Student: A loop phenylalanine, followed by two prolines, marks this site on nucleoside 2-deoxyribosyltransferase from Lactobacillaceae.

The target reads: MLIYNGGDMLSVATQAQKAKENAQLRAMGFEVWSPQEDKEINDKQHQTQESNDHLAELIFEHDTIGMEEADIIIFEVANTNVGTCVEIGQMAQRMRNKAFFPPIYFHSYDIRRTNIPETGDRRSTSINQYLYGAILSLNPKGIQTWDEIVEEVERWL

The starting 64-residue minibinder reads: PNYAAMSQQELVDYVNAHEAELTRAEKEEILDLVMDFYIANIGKDPELMEAAWDVIHRLRLALR

Structure prediction before any mutation:
């Protein structure tokens, strides 16, 4: 059972959090596809001029393959992670075409906003509404906590 | 059973009660019906949509 664990990999703190998540999922018995662990893309010591010239295409291809092969997808969601937003859009279009889409779960690292009431036009969680619509189309439970997601994915084993 | 004549709640209930007894062809037919409902009803009736989502992924896993 392969899980694609996606989201923002652009900070030391985010990378450390993803490493803990991947270890937890593997300890439960899942295989994990993690973009930050992809040595072909992230190994700057072995980058060539040619591989660097096509890096954007390589990242897109590898992450797309990961999502296509995954049995379960988990996304960490942020407005500022445009790569993850594209991935969500890819999966939403596949669902609408009745193509394969796995169980997809969403969580956020923004702990400030989960503790503030969210109603009306003054909502404290400022997820872009179009992005949130795509999220809800893929999973009606919307954005969950990591612990809630772990409980849910365990049932697929 | 005539699955195309069932409501979505009836299909969900039937899968929950009878999943182990469904043939591959029955799973494919029910999956197609529940997928059509899911796509057509995004943004409506969240409780039934969650149940439909669950049936979709259980059947897709079983058909893999």
């Amino acid at each position: 059972m392969l899980i694609y664990n996606g989201g923002d990999m652009l900070s030391v703190a985010t990378q450390a959090q993803k490493a803990k998540e991947n270890a937890q999922l593997r300890a439960m018995g899942f295989e994990v596809w993690s973009p930050q662990e992809d040595k072909e893309i992230n190994d700057k010591q072995h980058q060539t001029q040619e591989s660097n010239d096509h890096l954007a295409e390589l990242i897109f291809e590898h992450d797309t393959i990961g999502m296509e092969e995954a049995d379960i997808i988990i996304f960490e969601v942020a407005n500022t992670n445009v790569g993850t937003c594209v991935e969500i859009g890819q999966m939403a279009q596949r669902m609408r075409n009745k193509a394969f889409f796995p169980p997809i779960y969403f969580h956020s690292y923004d702990i400030r906003r989960t503790n503030i009431p969210e109603t009306g036009d003054r909502r404290s969680t400022s997820i872009n509404q179009y992005l949130y619509g795509a999220i809800l189309s893929l999973n009606p439970k919307g954005i969950q906590t990591w612990d809630e997601i772990v409980e849910e994915v365990e049932r697929w084993l | 059973p005539n699955y195309a004549a069932m409501s979505q709640q009836e299909l969900v209930d039937y899968v929950n009660a009878h999943e182990a007894e469904l043939t591959r062809a029955e799973k494919e037919e029910i999956l197609d019906l529940v997928m059509d409902f899911y796509i057509a009803n995004i943004g409506k009736d969240p409780e039934l949509m969650e149940a439909a989502w669950d049936v979709i992924h259980r059947l897709r896993l079983a058909l893999r």

Tutor: That is target F101, contacted by binder helices 2 and 3. Every structure and binding effect here is computed, not measured.

Student: With I39F and E50Q in the binder, how well does it bind?

Tutor: Far less well, by prediction. In helix 2, I39 lies against target M95, R96 and K98, whereas phenylalanine reaches only R96. In helix 3, Q50 keeps glutamate's contacts with target P140 and K141. Binder I56 also loses F101, but neither substitution can be blamed alone.

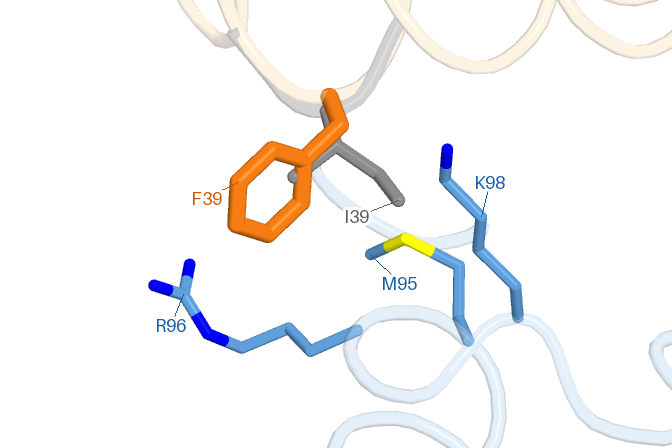
I39F beside target M95, R96 and K98, with the old side chain gray, the new one orange and target residues blue. In every panel, a dashed line is a polar contact in that particular model; some don't hold up in repeat predictions, and the text doesn't count them.

Student: Is E50F beneficial?

Tutor: No, it is predicted to be inconsequential. The ring meets target P140 and K141 as glutamate does, so the starting design remains the current lead.

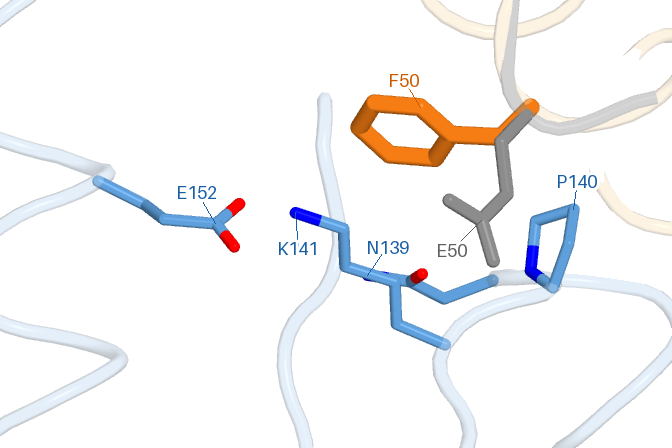
E50F near target P140 and K141.

Student: Could D32W give a tighter hold?

Tutor: No, a looser one is expected. D32 in helix 2 forms a salt bridge with target K98. Tryptophan rests against that lysine, which probably cannot replace the charge pairing.

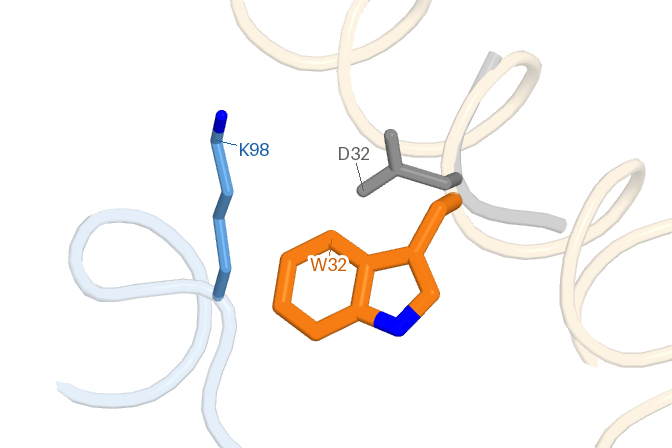
D32W beside target K98.

Student: Should E50M with I56F go forward?

Tutor: No, the pair undermines modelled binding. M50 still meets target P140 and K141, and F56 in helix 3 still meets target F101. However, binder M35 loses F101, and I39 loses target M95 and R96. Added bulk may displace helix 2, though the substitutions' effects cannot be separated.

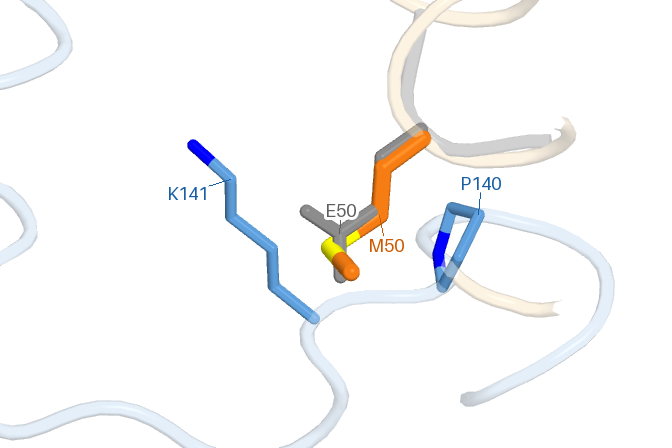
E50M beside target P140 and K141.

Student: Is it correct that the E50V mutant outperforms the current lead?

Tutor: Correct, it is predicted to bind better and becomes the current lead. Valine keeps target P140 and K141, while binder M49 gains P140, Y38 gains target F101, and H57 hydrogen-bonds to the F101 backbone. Since phenylalanine brings no gain, a compact, uncharged side chain may let its neighbours settle.

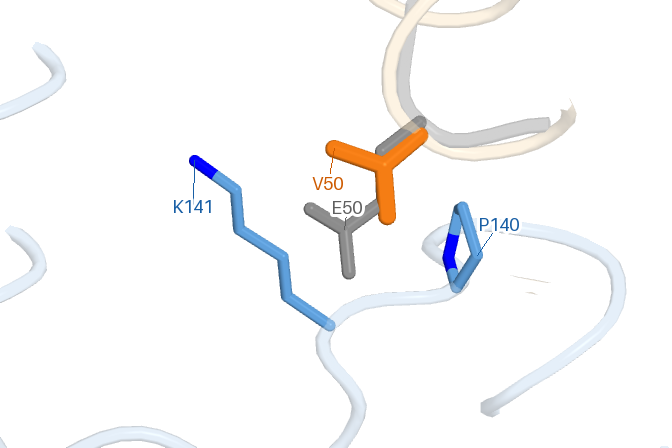
E50V beside target P140 and K141.

Student: True or false: H57Y with R64K favors binding.

Tutor: False, the prediction disfavors it. In helix 3, Y57 retains target P102, P103 and W156 but loses histidine's packing and hydrogen bond with F101. At the binder's tail, K64 preserves the salt bridge to target D71. That casts suspicion on the tyrosine without isolating it.

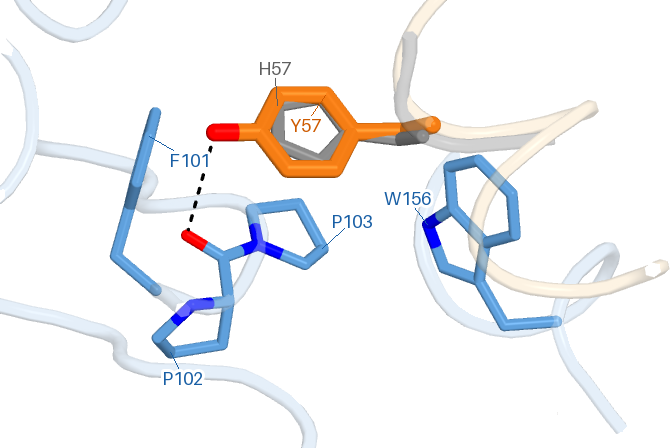
H57Y among target F101, P102, P103 and W156.

Student: How well does it bind after M49Q and R60Y?

Tutor: Probably better, the predictions say, and both join the current lead. In helix 3, position 49 stays against target P140. Y60 trades arginine's backbone hydrogen bond to target F101 for broader packing across F100, F101 and P102, a nonpolar stretch that plausibly prefers an uncharged partner.

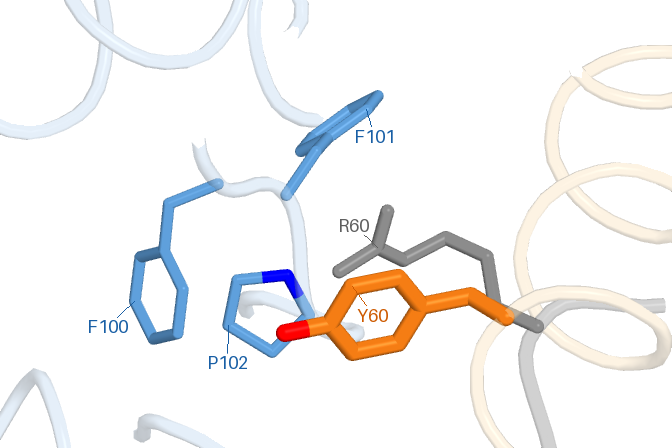
R60Y beside target F100, F101 and P102.

Student: Can D36T be regarded as beneficial?

Tutor: No, its computed effect is negligible, so D36 stays. This helix 2 position exchanges a salt bridge with target K98 for a hydrogen bond, which may suffice while binder D32 supplies the charge.

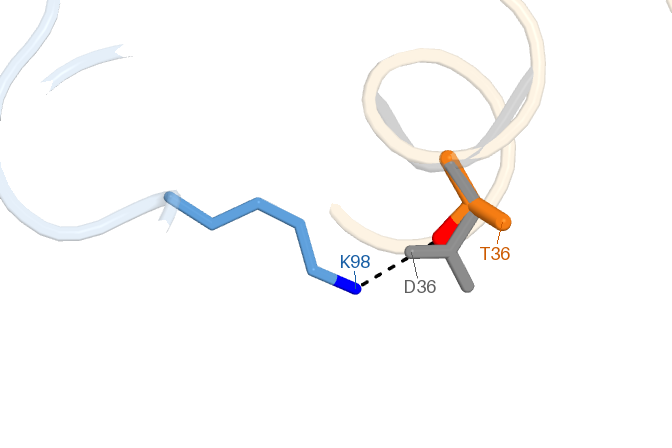
D36T beside target K98.

Student: Could V50A tighten the hold?

Tutor: No, the predicted hold is similar, and valine stays. Alanine only grazes target P140 and loses K141, suggesting that valine's advantage owes more to being small and uncharged than to its own packing.

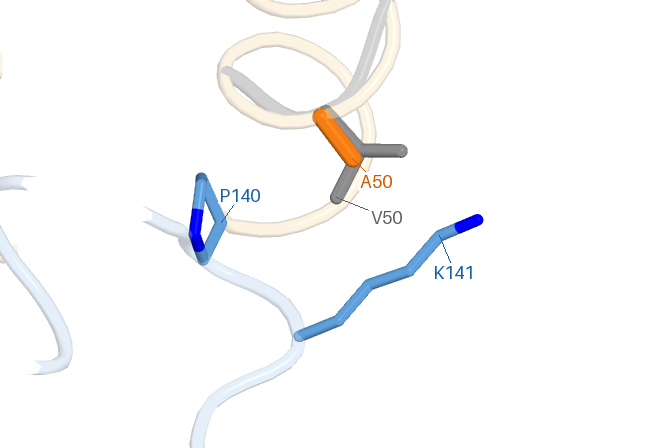
V50A near target P140 and K141.

Student: Should I39F with H57Q enter affinity maturation?

Tutor: It is optional: modelled binding seems unaffected, and neither is kept. F39 touches target M95 and R96 but loses K98. Q57 retains target P103 and W156 while giving up F101 and P102, backbone hydrogen bonds included. So F39 is tolerable in this setting, though the contacts don't explain why these losses cost so little.

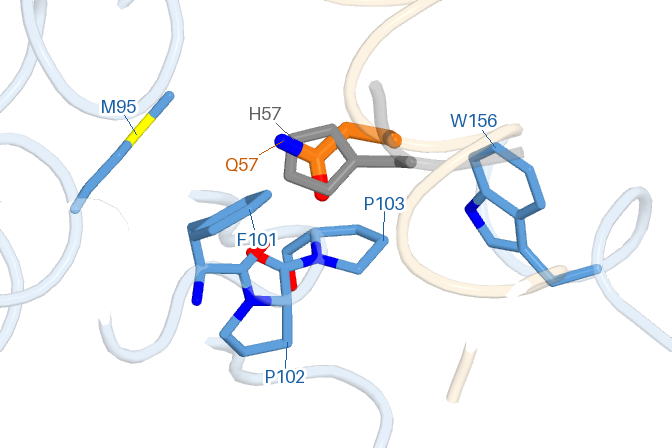
H57Q among target F101, P102, P103 and W156.

Student: Does the I56K mutant outperform the current lead?

Tutor: No, it is predicted to underperform. Isoleucine sits against target F101, which lysine hardly reaches, and binder Y38 loses that ring too. A charge probably suits this hydrophobic cluster poorly.

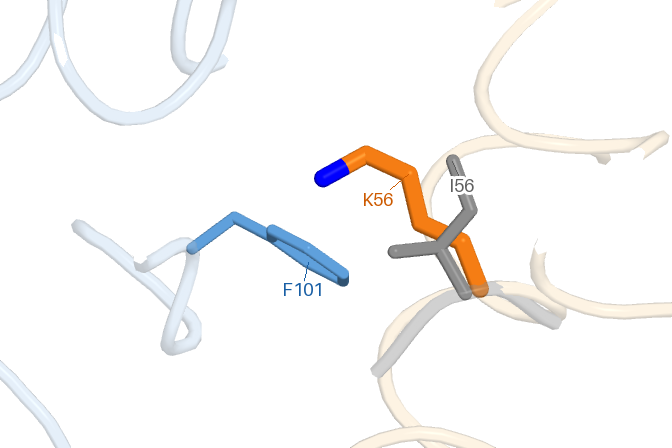
I56K near target F101.

Student: True or false: the reversion Q49M favors binding.

Tutor: False, computed binding is about the same, and Q49 stays. Either side chain rests on target P140. This points to R60Y as the source of that earlier pair's gain.

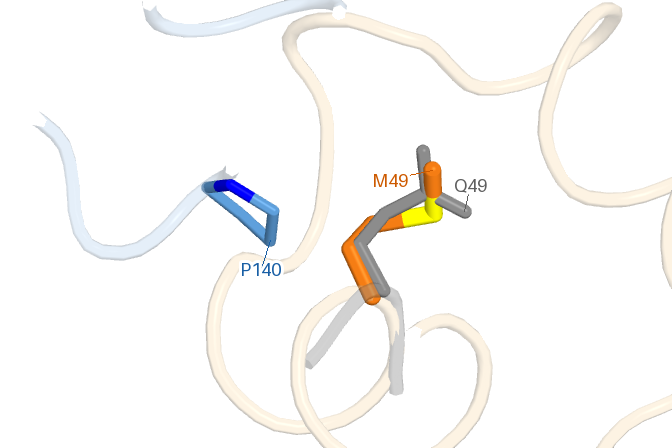
Q49M beside target P140.

Student: How does binding fare after L61F?

Tutor: It is expected to improve, making this mutant the current lead. Leucine, late in helix 3, contacts target D71, P103 and W156. Phenylalanine keeps these and adds M1, perhaps filling the space more fully. Binder W53 also gains target F101, although R64 loses hydrogen bonds to the target backbone.

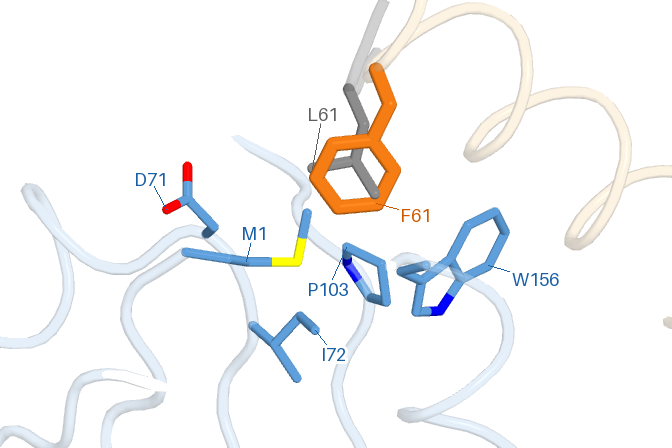
L61F among target M1, D71, P103 and W156.

Student: Is Y60M beneficial for engaging the target?

Tutor: No, it makes little predicted difference, and Y60 stays. Methionine keeps target F101 but loses P102 and P103. Uncharged packing on F101 may therefore matter more than having a ring.

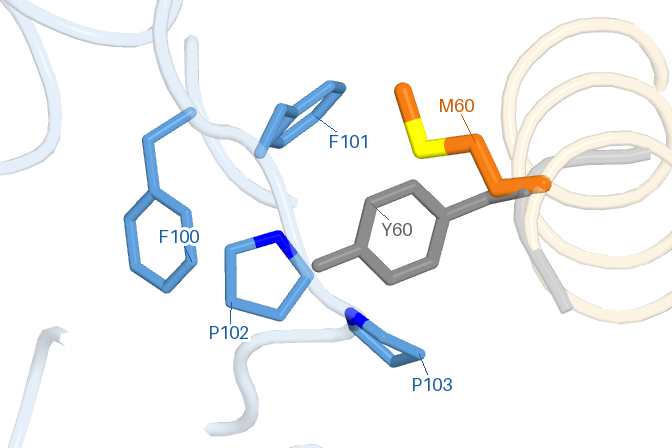
Y60M near target F101, P102 and P103.

Student: Could R64L give a firmer grip?

Tutor: No, the modelled grip is similar, so R64 remains. Leucine gives up the salt bridge and merely brushes target D71, suggesting that this terminal charge pair contributes little.

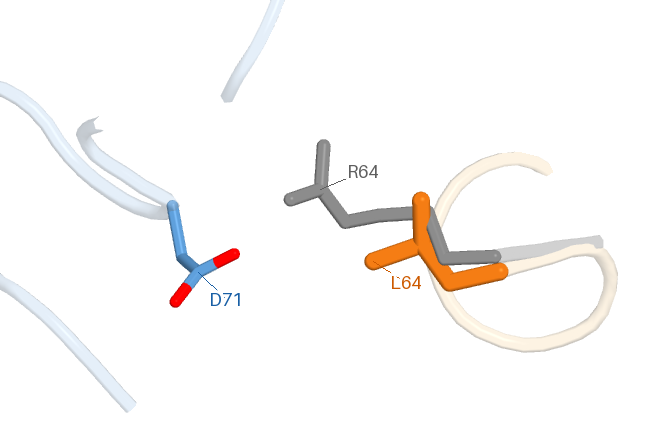
R64L near target D71.

Student: Should M35Y be carried forward?

Tutor: No, it weakens predicted binding. In helix 2, tyrosine keeps methionine's contacts with target M95, K98 and F101 and adds hydrogen bonds to the backbone of M95 and A99. Yet binder Y38 loses M95 and F101, and I56 loses F101. The rigid ring may crowd out its neighbours.

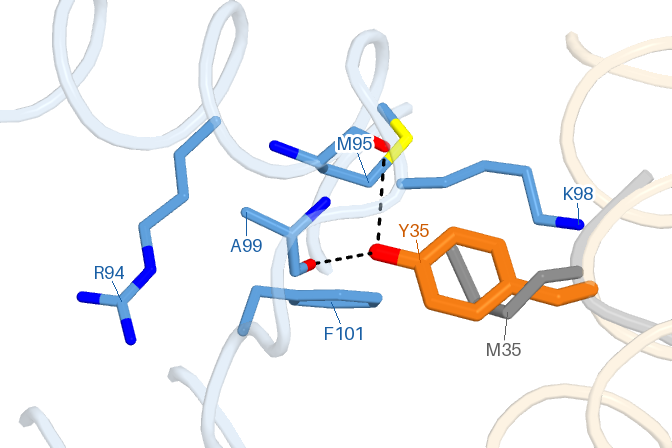
M35Y among target M95, K98, A99 and F101.

Student: Which design is best overall?

Tutor: The one carrying M49Q, E50V, R60Y and L61F, predicted to bind far better than the start, with a confidently modelled interface.

Its sequence is: PNYAAMSQQELVDYVNAHEAELTRAEKEEILDLVMDFYIANIGKDPELQVAAWDVIHRLYFALR

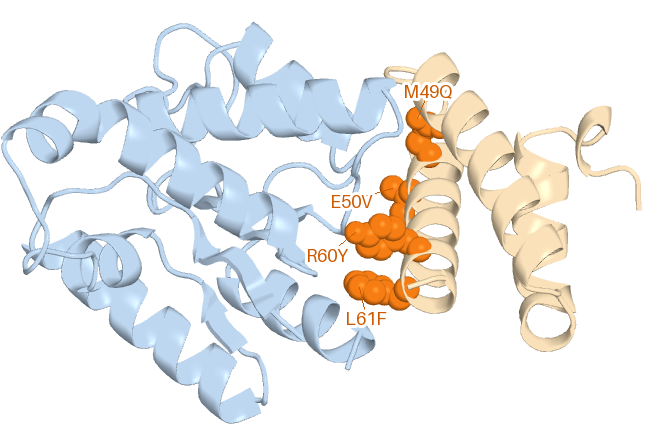
The final complex, with the target pale blue, the binder pale orange and side chains that differ from the start as orange spheres.

Student: What does this target want from a binder?

Tutor: The predictions favor nonpolar cover over its F101 loop and nearby W156. On the binder, that means flexible methionine at 35, isoleucine at 56, tyrosine or methionine at 60, and phenylalanine at 61. They also favor aspartate at 32 facing target K98, and a small, uncharged residue at 50 beside target P140.

Binder Y38 and W53 pack broadly and hydrogen-bond to the target backbone, though no substitution tests them. H57 does likewise, but changes only in pairs, so its importance is uncertain. Positions 36, 49 and 64 tolerate the alternatives tried. Avoid lysine at 56, tryptophan at 32 and tyrosine at 35, where new hydrogen bonds come at the expense of neighbouring contacts with target F101.